The target is a CopG family transcriptional regulator from Thioclava, and the binder is a nanobody.

Target sequence, possibly one domain of the protein: MSVTVTHKRDSVLMRRILEIGEDQIPAQIIAMRREKTLSKLMAEINASVLSDSTEERARAQAALDRLGFL

Starting nanobody, the first template, numbered sequentially along the chain like the target: QVQLQESGGGLVQPGGSLRLSCAASGDISSIGSVGWYRQAPGHQRELVAVKFRRGIEYYTESVKGRFTISRDNARKMVYLQMNSLKPEDTAVYYCNALSFYRRGGLYEIDDYWGQGTQVTVSS

This is the structural model for those sequences.
Amino acid sequence: MSVTVTHKRDSVLMRRILEIGEDQIPAQIIAMRREKTLSKLMAEINASVLSDSTEERARAQAALDRLGFL
Amino acid sequence: QVQLQESGGGLVQPGGSLRLSCAASGDISSIGSVGWYRQAPGHQRELVAVKFRRGIEYYTESVKGRFTISRDNARKMVYLQMNSLKPEDTAVYYCNALSFYRRGGLYEIDDYWGQGTQVTVSS
């Protein structure tokens, strides 16, 4: 177990959904299910849905759009 | 809210075929993907096939060309056609459905599993 995590970014999983090719989304969801991180992805998206930043809400919508067309 | 029940498993000789069925009940309107997983004794449960709402299909490498997943929404059925069966396909096969939906302004995922059906391929 790591003793120190000095740089931990919010929305790591959501950012990955936004960055990979559309054809890779099914494989990424499969991997997240195996690693039991799918609920964490949804928590990241929901935090951005509730953000007071218009840019963050737009990122959440983009991630949802990519997931909703699976 | 969604219940899944598998059927169609059994004993078959190598080279044979089986068709597994999965009956869904409840509200399936939010189901984003359906799939089949399998678990052999002493192994972890592994993905066999998944079909996403938009029709994209994924198969684990060892079953490509031999297995076909399909979905009949009108009958609330998911199928796995298994051809050219091999002893290494012996496992309990589980039906799975993944639901994506909006609730109270937030987005949620539910994961549904059947109880499994045994497939045994024996020479």

No binder described here has been made or tested; the structures are computed and the binding effects are predictions.

### Candidate 1: Y58K

The first change, Y58K, swaps an aromatic residue in CDR2 for a long, positively charged one. It is predicted to be neutral, so the template stays as it is. In the template, the binder's Y58 rests against the target's I30. K58 still reaches I30 and also touches the target's P26. The likely reason for the small effect is that lysine's long hydrocarbon stem can replace the contact the ring made, leaving its charge to do little.

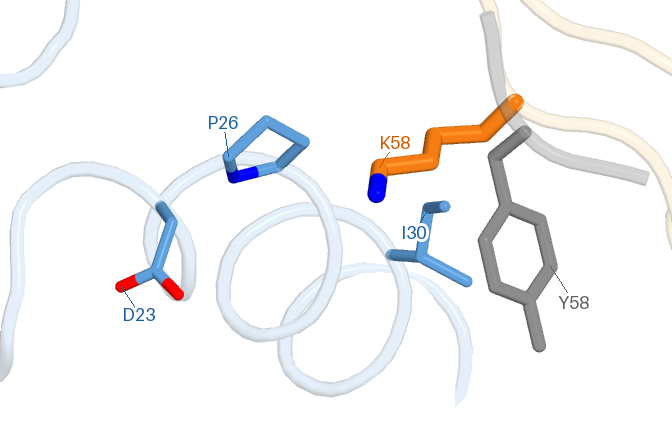
Y58K, with the old side chain in gray, the new one in orange and the target's D23, P26 and I30 in blue. The close-ups each come from a single predicted structure, whose polar contacts are dashed; the text goes by what most predictions agree on, which may be fewer bonds.

### Candidate 2: Y107L

Y107L replaces a large aromatic residue in CDR3 with a smaller, fully greasy one. The candidate ranks about level with the template, which is kept. The binder's Y107 lies against V49 and L64 of the target, while its backbone hydrogen-bonds to the target's N46. L107 keeps that backbone bond and the L64 contact, but exchanges V49 for M42. Nearby, the binder's F52 gains I30 and its L106 gains V49. One nonpolar contact set seems to stand in for another here.

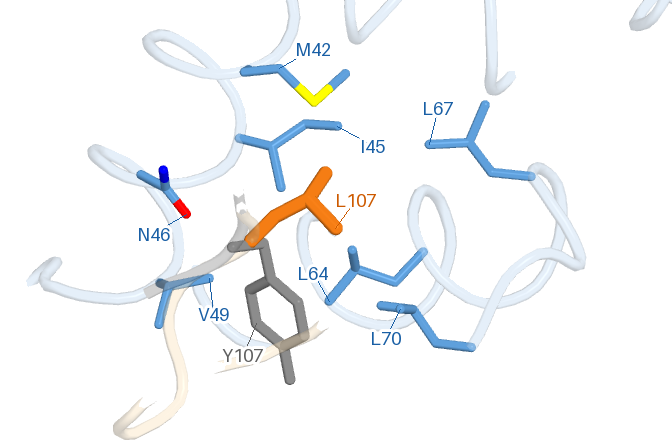
Y107L beside the target's M42, I45, N46, V49, L64, L67 and L70.

### Candidate 3: L106N and Y107V

Two neighbors in CDR3 change together: L106N brings in a polar side chain, and Y107V a small greasy one. This candidate ranks far worse, and the template is unchanged. The binder's L106 normally sits against the target's N46 and L50, next to the Y107 contacts with V49 and L64. The model places neither new residue reliably, so there are no new contacts to compare. Putting a polar amide where leucine met L50 is a plausible cause, but the pair cannot be separated.

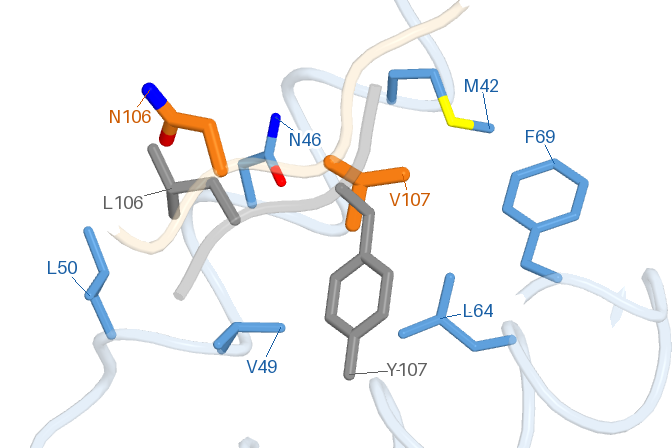
L106N and Y107V near the target's M42, N46, V49, L50, L64 and F69.

### Candidate 4: Y107F

Y107F removes only the tyrosine's hydroxyl group and keeps the ring. The predicted effect is neutral, and the template carries on unaltered. The binder's F107 touches M42, I45, L64 and L67 of the target, a wider greasy set than Y107 had, though V49 drops out. The backbone bond to the target's N46 survives. Since that bond never involved the side chain, it is unsurprising that losing the hydroxyl leaves it intact. The extra contacts bring no predicted gain.

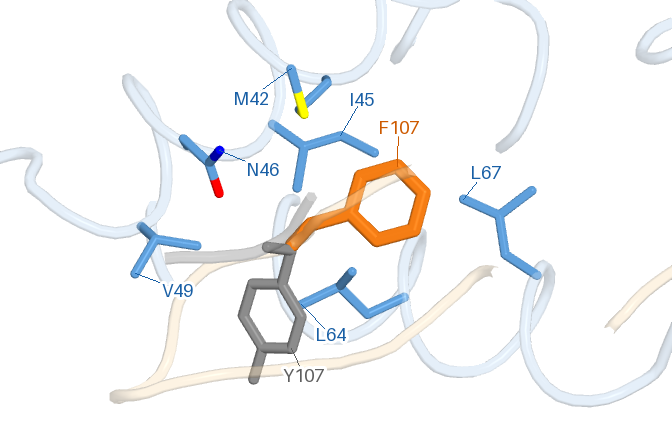
Y107F with the target's M42, I45, N46, V49, L64 and L67.

### Candidate 5: L98V

L98V trims a greasy CDR3 side chain while keeping its character. In silico, the candidate performs about as well as the template, which remains in place. The binder's L98 lies against the target's R33 and L38; the shorter V98 makes only marginal contact with R33. A visible loss of contact therefore has little predicted cost. Perhaps the surrounding binder residues hold this region well enough without a full leucine.

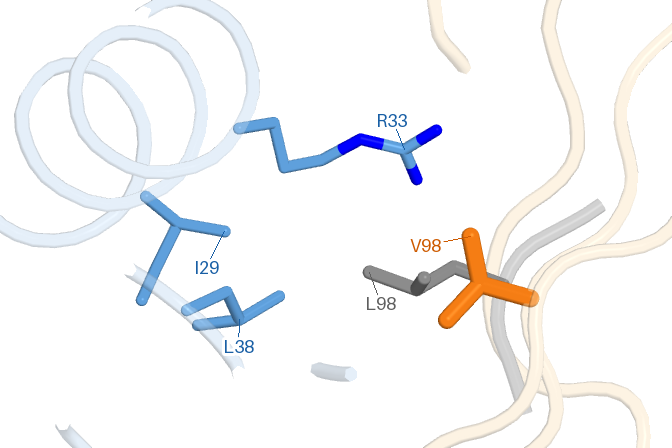
L98V beside the target's I29, R33 and L38.

### Candidate 6: V50A and L98F

Here V50A shortens a CDR2 side chain, while L98F puts an aromatic ring into CDR3. The pair ranks worse than the template and is not adopted. The binder's V50 had met the target's I30, but A50 makes no lasting contact with the target. F98 keeps both of leucine's partners, R33 and L38. The binder's I56 also loses its contact with the target's P26. Alanine's small size may leave I30 poorly covered, although the paired test cannot settle which change is to blame.

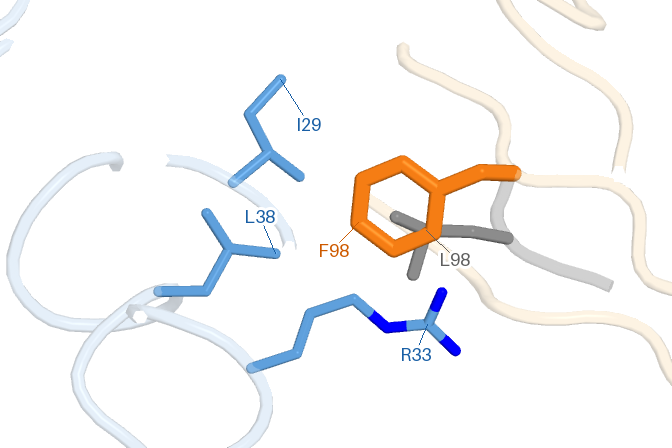
L98F near the target's I29, R33 and L38.

### Candidate 7: L106Y and Y107H

This candidate joins L106Y, which adds a bulky ring with a hydroxyl, to Y107H, which brings in a smaller, more polar ring. Predicted affinity decreases, and the template stands. The binder's Y106 still touches the target's N46 and L50, just as L106 did. H107 keeps its backbone bond to N46 and its contact with L64 but gives up V49. Histidine's polarity may suit this greasy surface less well, yet the two changes were made together and neither can be singled out.

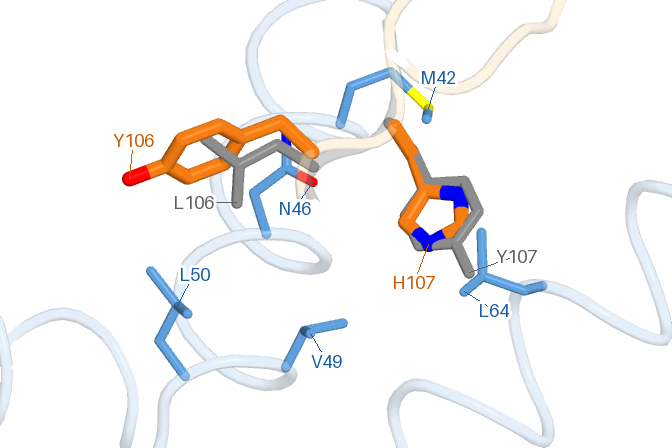
L106Y and Y107H with the target's M42, N46, V49, L50 and L64.

### Candidate 8: F52W and Y107S

F52W enlarges an aromatic residue in CDR2, and Y107S reduces a CDR3 ring to a small polar group. The combination underperforms the template in silico, so neither change is carried forward. W52 of the binder keeps the target's P26, adds I25 and I29, and hydrogen-bonds to the backbone of L67, but leaves L70. S107 retains the backbone bond to N46 while trading V49 and L64 for F69. New contacts at position 52 do not rescue the pair; serine's lack of greasy surface is one possible reason.

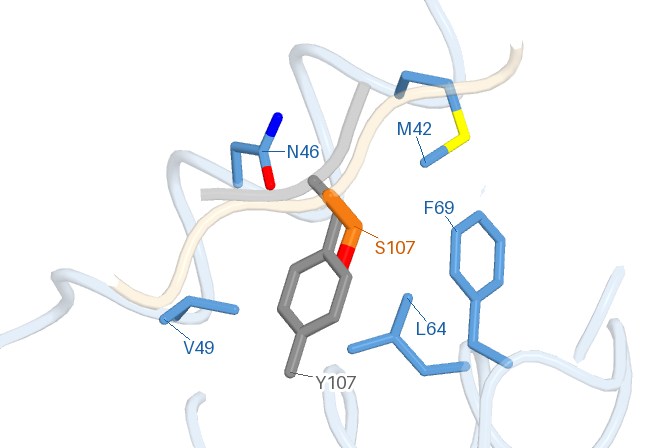
Y107S near the target's M42, N46, V49, L64 and F69.

### Candidate 9: Y107P and D111Y

Y107P introduces a rigid proline into CDR3, and D111Y replaces a negative charge with an aromatic ring. The candidate ranks far worse, leaving the template untouched. D111 of the binder had formed a salt bridge with the target's R33, and tyrosine has no negative charge with which to restore it. That loss may contribute, but neither new residue is placed reliably, and the separate effects remain unknown.

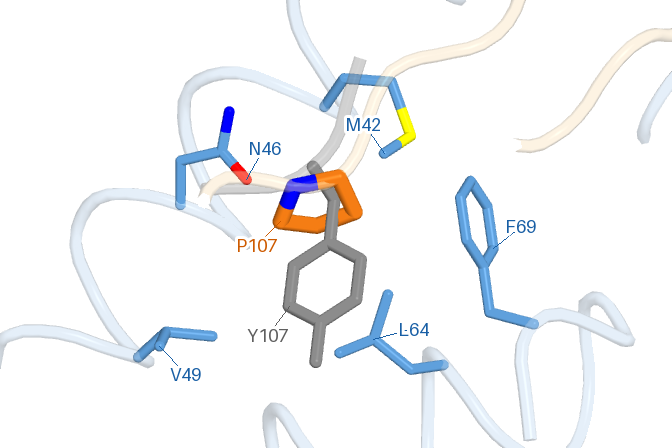
Y107P beside the target's M42, N46, V49, L64 and F69.

### Candidate 10: Y58W and Y107I

Y58W swaps one aromatic residue for a larger one in CDR2, while Y107I puts a branched greasy side chain in CDR3. Together they are predicted to be neutral, and the template is retained. The binder's W58 stays against the target's I30. I107 touches M42 and L64 and keeps its backbone bond to N46. Both replacements can still offer nonpolar surface to nonpolar neighbors, which may explain why the ranking scarcely moves.

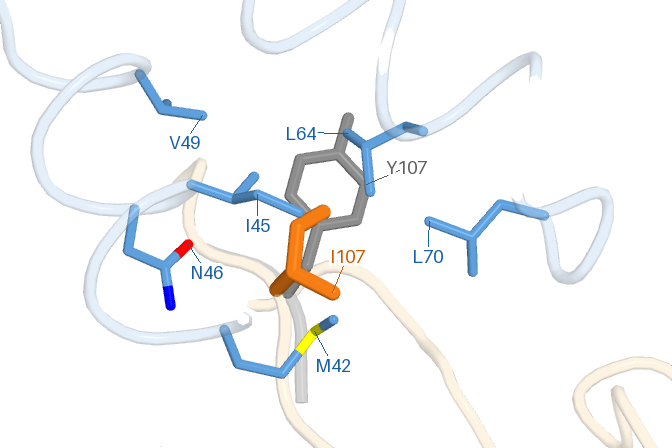
Y107I with the target's M42, I45, N46, V49, L64 and L70.

### Candidate 11: L98E

L98E exchanges a greasy CDR3 residue for a negatively charged one. It is predicted to be deleterious, and the template is kept. The binder's E98 forms a salt bridge with the target's R33, but L98's contact with L38 disappears. The binder's D111 loses its own salt bridge to R33, N96 loses its hydrogen bond there, and V50 leaves I30. The new charge thus seems to replace an existing partner of R33 rather than add to it.

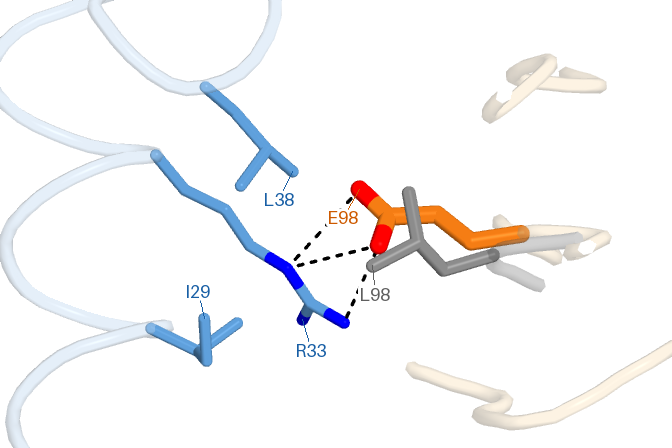
L98E near the target's I29, R33 and L38.

### Candidate 12: F52M and R54F

Both changes fall in CDR2: F52M replaces a ring with a flexible greasy chain, and R54F replaces a positive charge with a ring. The predicted effect is negative, so the template does not change. M52 of the binder keeps the target's P26 but loses L70. F54 reaches L70 but gives up F69 and the backbone-to-backbone bond with L70. The whole binder also shifts, and its Y37 loses its hydrogen bond to R33. With so much moving at once, the contacts cannot assign the cost to either change.

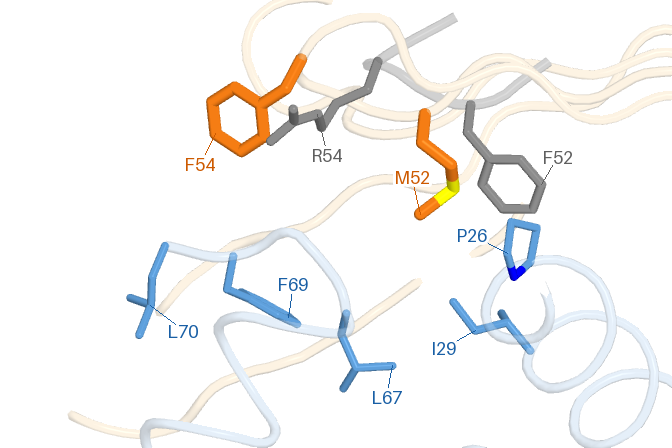
F52M and R54F beside the target's P26, I29, L67, F69 and L70.

### Candidate 13: F52W and Y107E

F52W returns, now joined by Y107E, which places a negative charge in CDR3. The candidate ranks far worse than the template, which stays. Neither replacement has a dependable modelled position, so its contacts cannot be read. A charged side chain is a poor match for the target's V49 and L64, where Y107 had rested. This is a reasonable suspicion about E107, not an isolated result.

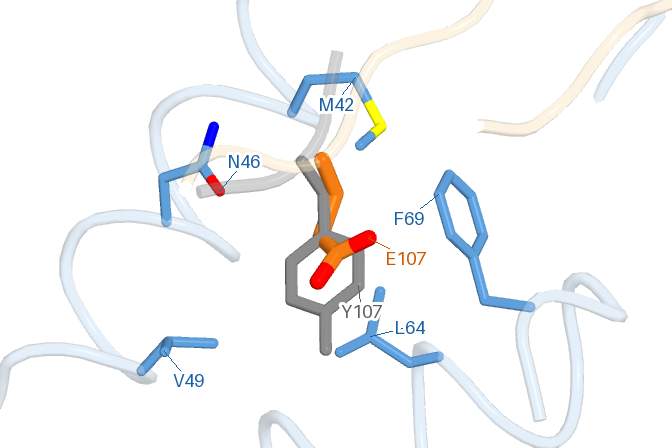
Y107E near the target's M42, N46, V49, L64 and F69.

### Candidate 14: S29G and L98F

S29G removes a small polar side chain from CDR1, and L98F puts a ring in CDR3. This candidate ranks better and becomes the new template, carrying both changes. Position 29 makes no lasting contact with the target before or after. The binder's F98 keeps R33, leaves L38 and meets L70, while its F52 gains I30 and F69. An aromatic ring offers broad nonpolar surface, which may help, but L98F ranked worse when paired with V50A. The gain therefore belongs to the present pair, not to L98F alone.

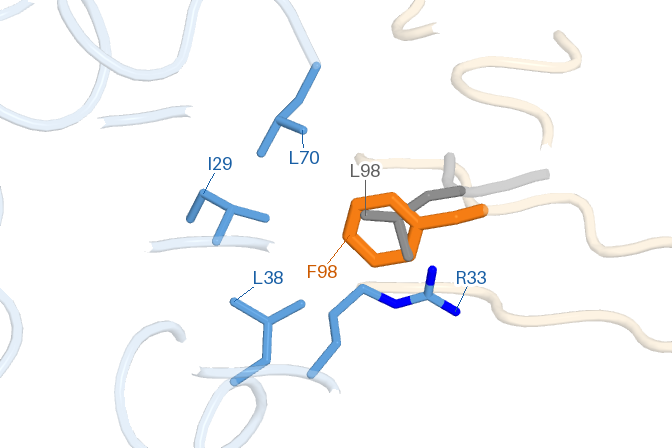
L98F with the target's I29, R33, L38 and L70.

### Candidate 15: L106F

Made on the new template, L106F exchanges a greasy CDR3 chain for an aromatic one. Predicted affinity decreases, and the change is dropped. The binder's F106 touches the same target residues as L106, N46 and L50. Elsewhere, the binder's R53 loses hydrogen bonds to the backbones of G68 and F69. The direct contacts do not explain the decline; the ring's different shape may simply fit less well.

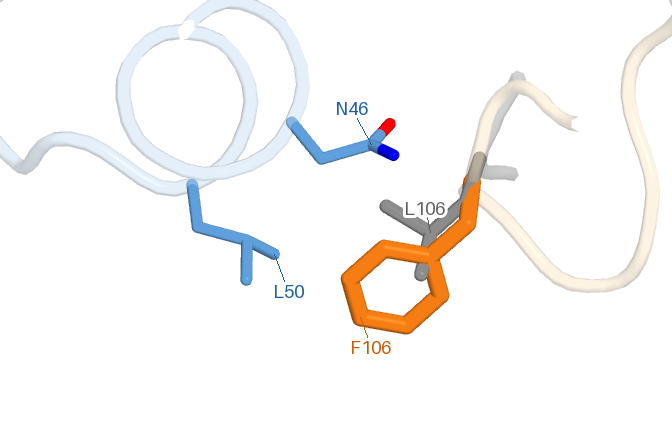
L106F beside the target's N46 and L50.

### Candidate 16: Y107L

Y107L is tried again, this time on the template carrying S29G and L98F. It outperforms that template in silico and is carried forward as a third change. Here the binder's Y107 had touched L64; L107 touches M42, I45 and L64, with the backbone bond to N46 intact. The binder's R54 gains a hydrogen bond to the backbone of F69, and F100 gains I29. R53 loses the same bonds as in the L106F candidate, so that loss need not be harmful. Leucine's nonpolar chain suits these neighbors, but its neutral result on the original template suggests that the benefit depends on context.

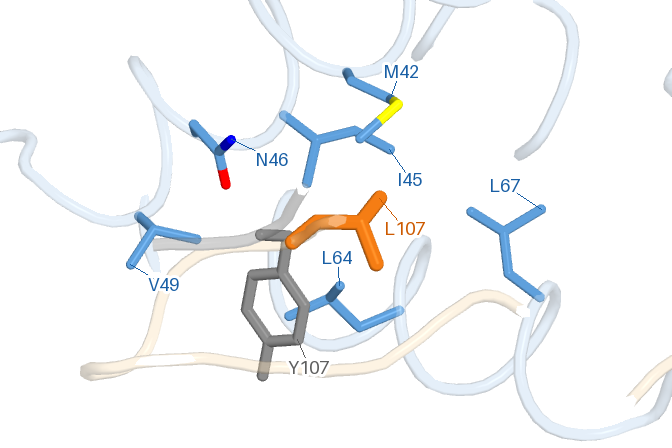
Y107L with the target's M42, I45, N46, V49, L64 and L67.

### Candidate 17: E108G

E108G removes a negatively charged side chain from CDR3. The candidate ranks about the same, so the template keeps E108. Both the binder's E108 and its replacement G108 make only slight contact with the target's M42. With so little interaction to lose, a neutral prediction is easy to understand.

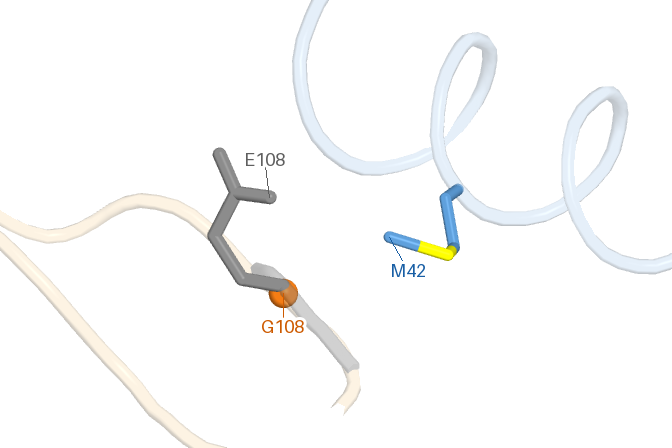
E108G near the target's M42.

### Candidate 18: F100L and E108G

E108G appears again, accompanied by F100L, which replaces a CDR3 ring with a smaller greasy chain. The pair ranks worse, and the template holds. The binder's F100 spans the target's I29, L38, L67 and L70, whereas L100 touches only M42. G108 now has no lasting contact. Because E108G alone was neutral on this same template, the decline points to F100L, probably through the loss of the ring's broad nonpolar surface.

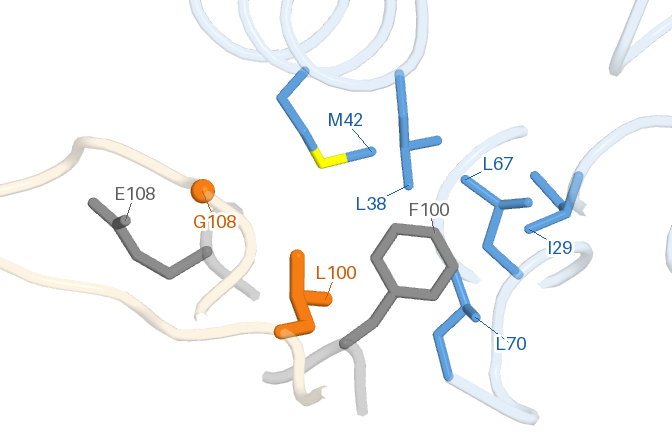
F100L and E108G beside the target's I29, L38, M42, L67 and L70.

### What this target wants from a binder

The best design overall carries S29G, L98F and Y107L. It ranks far better than the starting nanobody, though its modelled interface earns only moderate confidence.

Final nanobody sequence: QVQLQESGGGLVQPGGSLRLSCAASGDIGSIGSVGWYRQAPGHQRELVAVKFRRGIEYYTESVKGRFTISRDNARKMVYLQMNSLKPEDTAVYYCNAFSFYRRGGLLEIDDYWGQGTQVTVSS

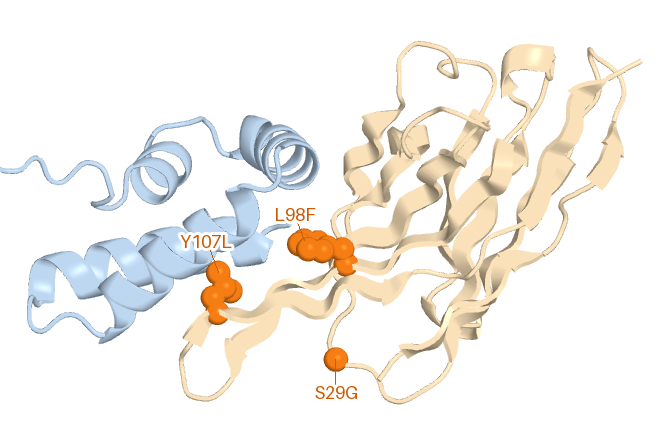
The whole final complex, with the target in pale blue, the binder in pale orange and the side chains that differ from the start as orange spheres.

The predictions favor a binder that covers a largely greasy target surface and meets the positive charge of R33. In CDR3, F100 should stay aromatic, and L106 is best left as leucine: phenylalanine alone ranked worse there, and the tyrosine and asparagine versions failed in company. Position 107 favors a nonpolar side chain. Leucine is the best supported, phenylalanine is tolerated, and the polar or charged choices ranked worse, though always alongside another change. Position 98 accepts valine and disfavors glutamate; phenylalanine's value depends on its partners.

D111 is worth keeping for its salt bridge with R33, although its role was never isolated. In CDR2, V50, F52 and R54 are also sensible to keep, since changes there ranked worse, but only in combinations. Positions 58 and 108 look more forgiving. Above all, a new contact is not a guaranteed gain: it may displace a good one, and the same change can score differently on another template.